The starting design was a 65-residue minibinder with two helices and a long connecting loop, modelled against a DUF1643 domain-containing protein from Gammaproteobacteria. All the structures and binding effects described here were computed, and none was measured.

Target sequence: MKIIKKSAIFSPCNQYRYSLSRVWSLNQKPALIIGLNPSTANETEDDPTIRRSMHYAYRWGFGGLIMVNLFAFKATLPSDLRKANHPIGKDNNKFIIEHQRESGIVLVAWGNDGALHNRDKEVLDFINNPMCLKINKTGQPAHPLYQNKGLSPIQYPS

Starting binder: VKDPLAETEKDLEKFIKDLKLFIKAQKEFLKTGKIDKPYSNVNSDDYDKEEMKDVLADTEEELAE

The binder's N-terminal loop lay against target M1, W24, M54, H55 and Y58. Its first helix crossed target P48 and R51, and its middle loop ran past target N37, H143 and N112. The second helix presented acidic side chains to target K134, K149 and R52, while both helices and the middle loop gathered around target Y146. Each variant was compared with the reference, meaning the best design up to that point, and every change was made in the binder.

The first variant combined D18S, Q26T and V55F. D18 had formed a salt bridge with target R51 and rested on P48, Q26 had touched target Y146, and V55 had sat against target Y146 and Q147. Together the changes were predicted to destabilize the complex severely. No reliable binding pose emerged, so there were no new contacts to inspect. Losing the salt bridge and crowding position 55 were both plausible causes.

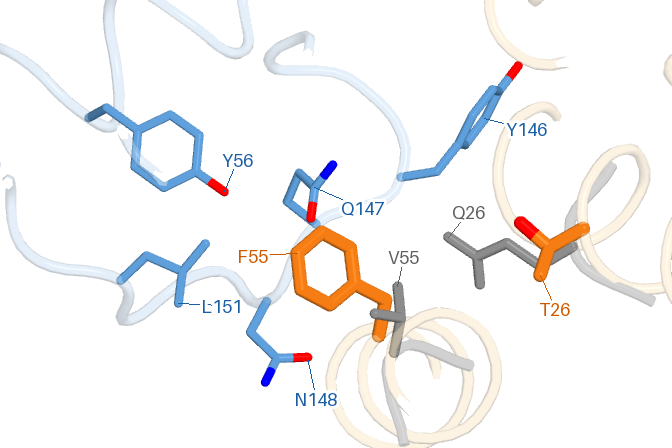
V55F and Q26T overlaid on the earlier pose near target Y146, Q147 and N148, with old side chains in gray, new ones in orange and target residues in blue. Only one of the repeated predictions is pictured each time, with dashes for its possible hydrogen bonds; a bond that most other predictions lack is treated as absent in the text.

Next came L5Q, D45L and Y47F. L5 had nestled among target M1, W24, M54, H55 and Y58, and the backbone of D45 had hydrogen-bonded to target N112. Y47 had touched target Y146 and hydrogen-bonded to the L145 backbone. Computed binding went down sharply, and the binder could not be placed with confidence. A polar glutamine probably suited that greasy patch poorly, and phenylalanine lacks tyrosine's hydroxyl, but neither effect was isolated.

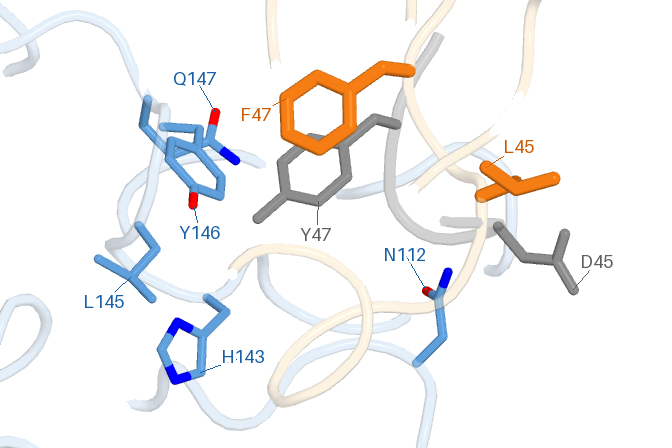
Y47F and D45L beside target N112, H143, L145 and Y146.

V55W, on its own, replaced the second-helix valine lying against target Y146 and Q147. Predicted binding was much weaker, again without a dependable pose. The likely explanation was too little room for a large ring, which would also fit the earlier variant containing V55F.

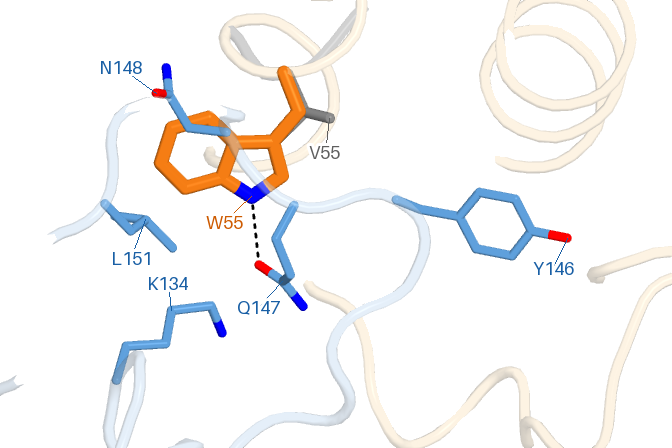
V55W with target K134, Y146, Q147 and N148.

E7D shortened a loop residue that had touched target K2 and I3 and hydrogen-bonded to the I3 backbone. Computed binding was essentially unchanged. The aspartate kept only the K2 contact, suggesting that the interaction with I3 was dispensable, at least while the negative charge remained.

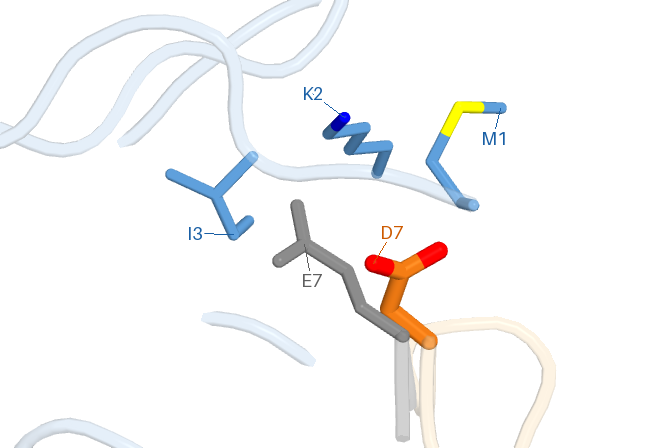
E7D next to target M1, K2 and I3.

In the middle loop, Y39V replaced a tyrosine that had rested on target P48 and made a backbone hydrogen bond to target S39. This was predicted to improve binding, and the variant became the reference. Valine still touched P48, although the hydrogen bond was gone. A compact, branched side chain may have suited the loop better, but the contacts alone did not explain the gain.

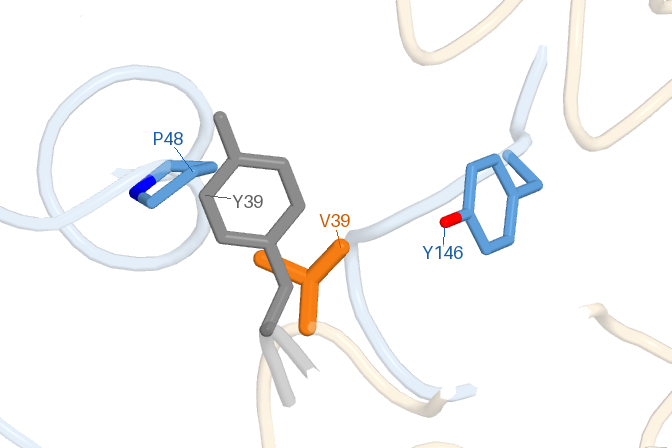
Y39V near target P48 and Y146.

D58P altered a second-helix aspartate that had touched target N148 and held K149 through both a salt bridge and a hydrogen bond to its backbone. The change was predicted to impair binding greatly, and no trustworthy pose was found. Proline carries no charge and tends to break helices, so it probably cost both the grip on K149 and the local shape.

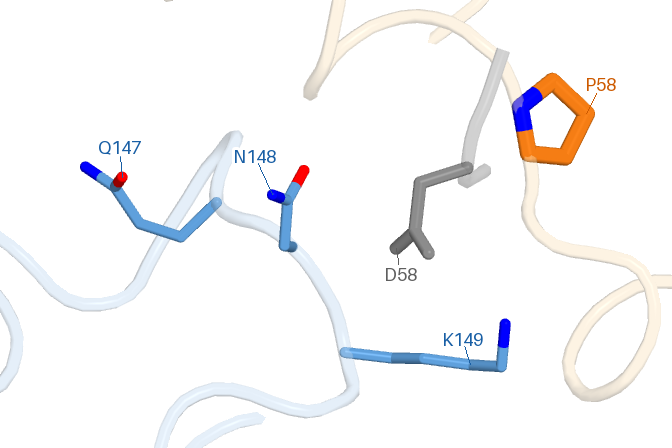
D58P overlaid on the earlier pose beside target Q147, N148 and K149.

Another variant brought together A25N, V42E and D46S. A25 had touched target Y146, V42 had lain against target H143, L145 and Y146, and D46 had contacted target G111 and hydrogen-bonded to N112. Predicted binding was far weaker, and the pose shifted. N25 made no lasting contact, E42 hydrogen-bonded to H143 but left L145 and Y146, and S46 only grazed N112 and N136. The binder's N-terminal loop also lost hold of target M1. Putting polar groups at two nonpolar contacts may have outweighed the new hydrogen bond, though D46S could equally have contributed.

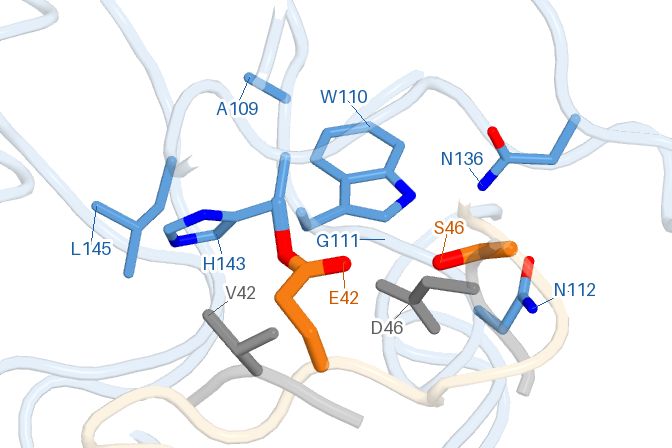
V42E and D46S among target G111, N112, N136, H143 and L145.

P4R changed the proline that had leaned on target Y58 and shared a backbone hydrogen bond with target M1. Computed binding went down. The arginine ended up near the like charge of target K2, and the neighboring binder L5 came away from target M1, W24 and M54. Charge repulsion and the loss of proline's rigidity probably unseated the loop.

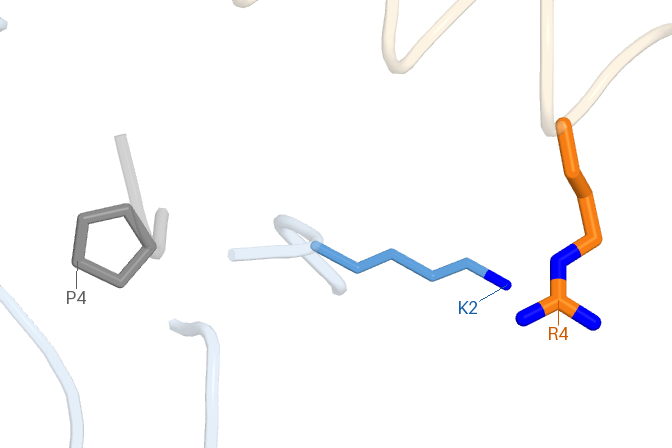
P4R near target K2, with the old binder overlaid on the new pose.

E7R, K14W and E62Q were then tried together. E7 had contacted target K2 and the I3 backbone, K14 had just brushed target R51, and E62 had paired with target R52 while touching K149. The set was predicted to destabilize the complex strongly. R7 moved to M1, W14 lay against R51, and Q62 kept K149 but lost the salt bridge. Binder P4 also lost its bond to target M1, and L5 its contact with W24. Removing acids that faced basic target residues was a likely cost, although the effects could not be separated.

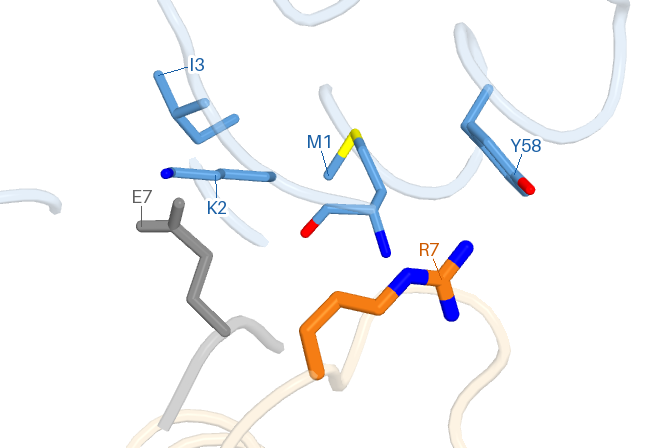
E7R with target M1, K2, I3 and Y58.

S40T added a methyl group to a middle-loop serine that had hydrogen-bonded to target T49. Predicted binding stayed about the same. The threonine gave up that bond and touched target L145 instead, apparently a roughly even trade.

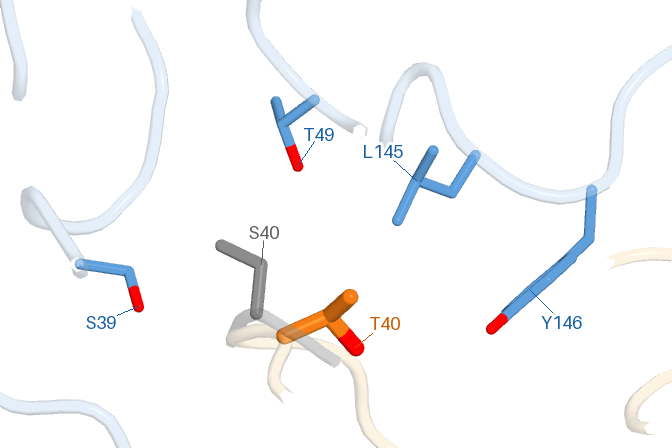
S40T among target S39, T49, L145 and Y146.

The following variant carried V39Y, E51D and V55A. V39 had touched target P48, E51 had formed a salt bridge with target K134, and V55 had contacted target Y146 and Q147. This combination was predicted to impair binding. Y39 still met P48 and D51 still paired with K134, but A55 reached only Q147, and binder L5 lost target W24. Undoing the favorable Y39V change probably accounted for some of the decline, and alanine may have been too small to cover Y146.

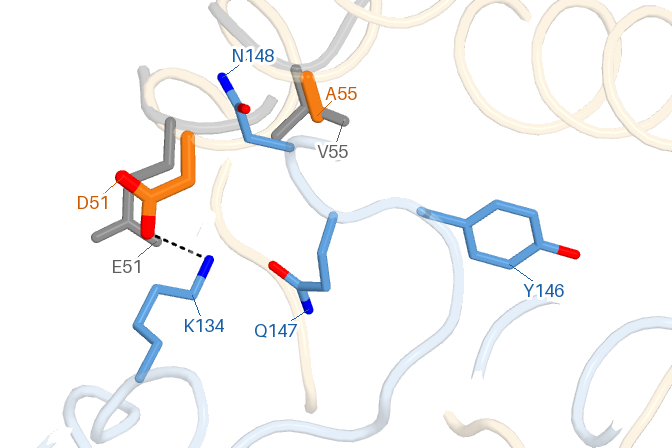
V55A and E51D near target K134, Y146, Q147 and N148.

L5Y, D58A and E62R made up the next set. L5 had occupied the patch around target W24 and M54, D58 had held target K149, and E62 had paired with target R52. Computed binding fell steeply, with no credible pose. Deleting one acid and reversing another beside K149 and R52 offered a plausible reason, so the result said little about tyrosine at position 5.

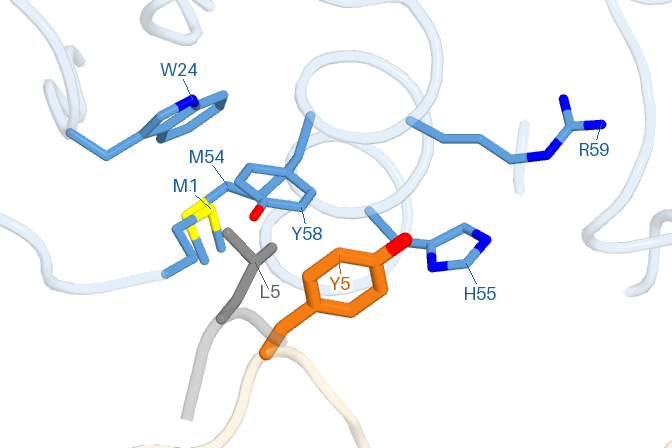
L5Y among target M1, W24, M54, H55 and Y58.

Q26L swapped a first-helix glutamine touching target Y146 for a hydrophobic residue. Predicted binding was weaker. Leucine kept the contact, but binder M52 lost its own contact with Y146. The branched side chain may have disturbed how its neighbors fitted around the ring.

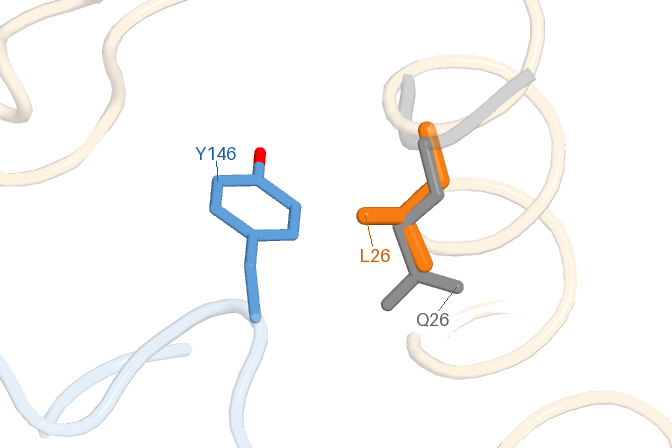
Q26L beside target Y146.

M52S shortened the second-helix methionine that had reached target Y146. It was predicted to destabilize the complex. Serine made no persistent contact with the target, which suggested that methionine's long, flexible, nonpolar side chain had been providing useful cover for the tyrosine.

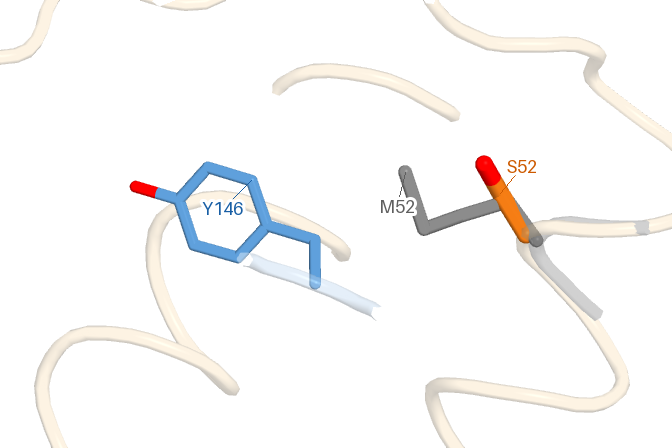
M52S beside target Y146.

L5F put an aromatic ring in place of the leucine among target M1, W24, M54, H55 and Y58. Computed binding went up, and this variant took over as the reference, with V39 retained. Phenylalanine kept all those contacts and also reached target I3, while binder E7 lost its hydrogen bond to the I3 backbone. The larger nonpolar side chain probably filled this aromatic, methionine-rich patch more completely.

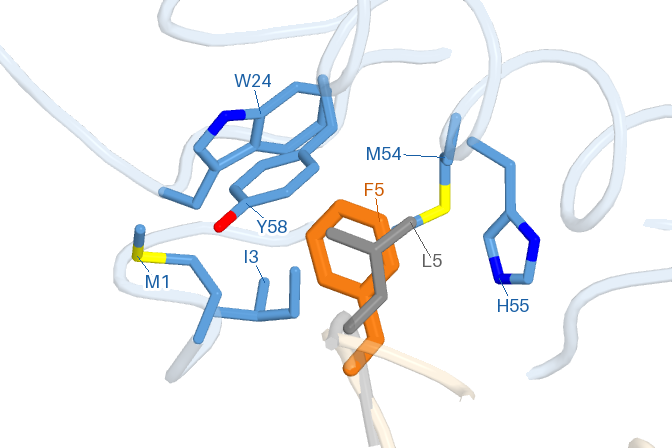
L5F surrounded by target M1, I3, W24, M54, H55 and Y58.

I16T, F22A and N43S were introduced together. I16 had made no regular target contact, F22 had lain against target P48, L145 and Y146, and N43 had hydrogen-bonded to target D113. The trio was predicted to stabilize the complex, and all three changes were carried into the new reference. T16 stayed off the target, A22 touched only Y146, and S43 scarcely reached D113. Binder N41 also lost its bond to the target N37 backbone, and D46 its contact with G111. These losses did not explain the improvement, and no single change could be credited.

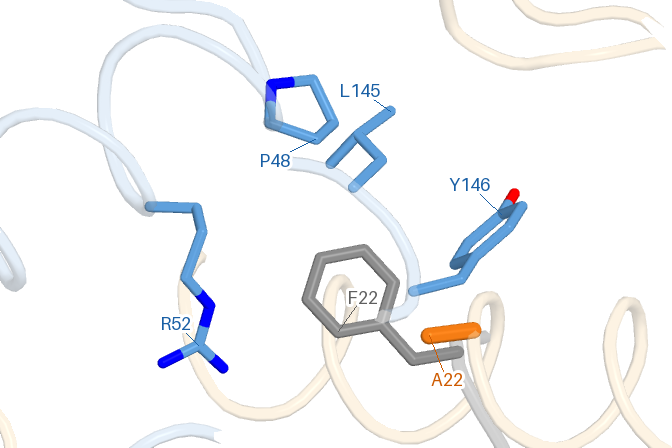
F22A near target P48, R52, L145 and Y146.

A further variant combined F5L, K10E and F15Y. F5 had filled the patch around target W24, K10 had made no stable contact, and F15 had rested on target H55. Predicted binding was much weaker. L5 no longer reached target I3, E10 stayed off the target, and Y15 still touched H55. Binder E7 regained its bond to I3 and K14 met target R51, but P4 left H55, and Q26 and M52 both left Y146. Reversing L5F probably contributed, though the other changes may have added to the drop.

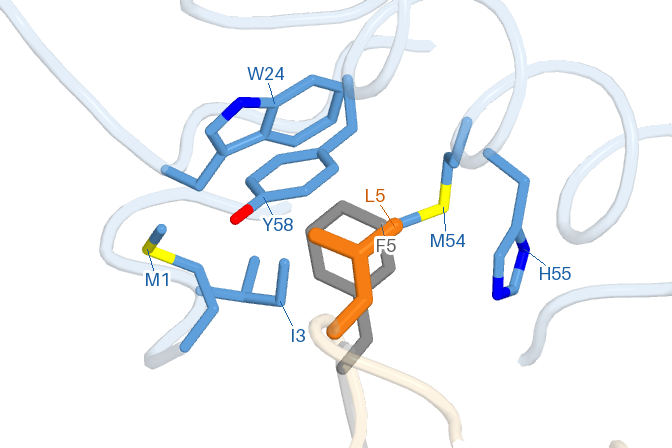
F5L with target M1, I3, W24, M54, H55 and Y58.

D3P replaced the N-terminal loop aspartate that had touched and hydrogen-bonded to target H55. It was predicted to impair binding severely. The proline made no sustained contact, binder P4 and F5 both came off H55, and K14 lost a salt bridge with target E45. New contacts between binder E7 and target M1 evidently did not compensate. D3 seemed to anchor the loop on H55, although two consecutive prolines may also have distorted it.

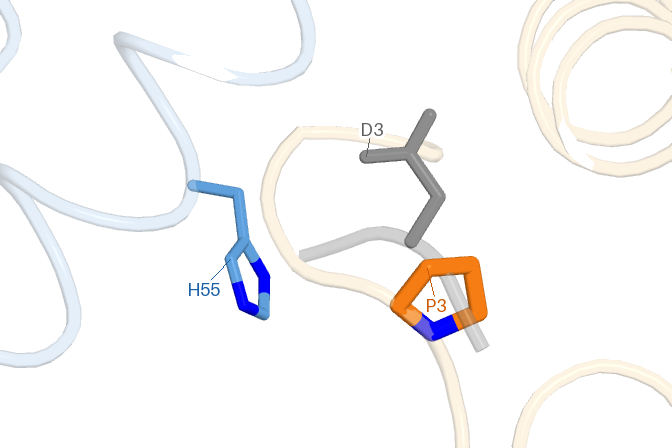
D3P near target H55.

A25I enlarged a first-helix alanine that had touched target Y146. Computed binding hardly moved, and the reference was kept. Isoleucine contacted Y146 while binder Q26 and I35 ceased to, so the extra bulk appeared to displace existing contacts without adding much.

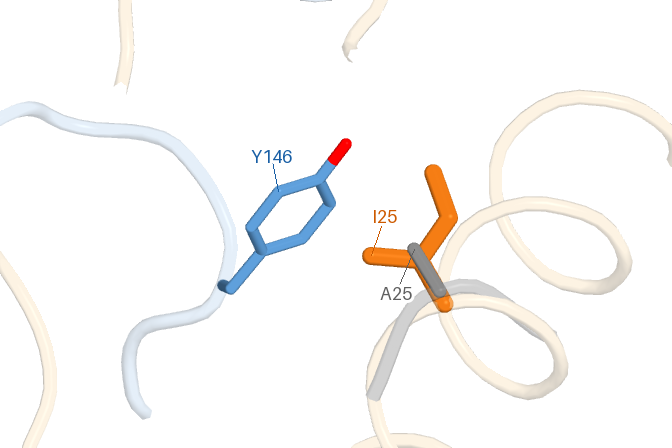
A25I beside target Y146.

The best design overall carried L5F, I16T, F22A, Y39V and N43S. Its predicted binding was far stronger than that of the starting design, and its interface was modelled with confidence.

Final binder: VKDPFAETEKDLEKFTKDLKLAIKAQKEFLKTGKIDKPVSNVSSDDYDKEEMKDVLADTEEELAE

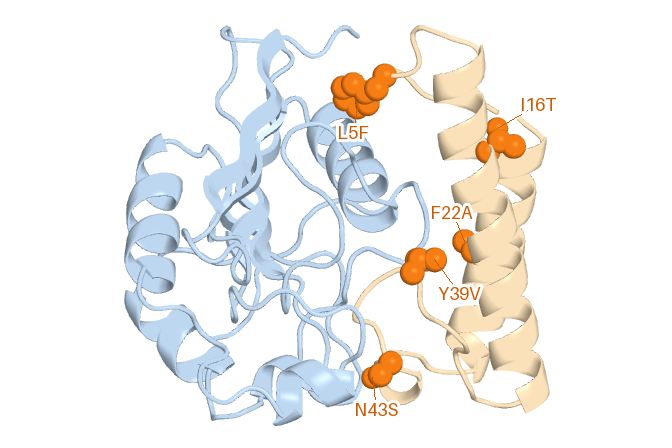
The whole final complex, with the target in pale blue, the binder in pale orange and the side chains that differ from the start as orange spheres.

Taken together, the predictions favored a firmly seated N-terminal loop on the binder. That meant aspartate at position 3 to hydrogen-bond with target H55, proline at 4, and phenylalanine at 5 to fill the patch around target W24, M54 and Y58. Around target Y146, they favored a close fit over added bulk, with glutamine at binder position 26, methionine at 52 and valine at 55, while position 25 accepted alanine or isoleucine. Valine was preferred to tyrosine at 39, against target P48, and alanine at 22 was favored only as part of a group of changes.

The predictions also favored keeping the binder's acids opposite the target's basic residues: D18 with R51, D58 with K149, and E62 with R52, though the evidence for D18 and E62 came from combined changes. The same caution applied to keeping binder V42, D46 and Y47 against target H143, N112 and L145. Conservative swaps at 7 and 40 made little difference. The things to avoid were large aromatics at 55, proline at 3 or 58, arginine at 4 near target K2, and changes that pulled binder M52 away from target Y146.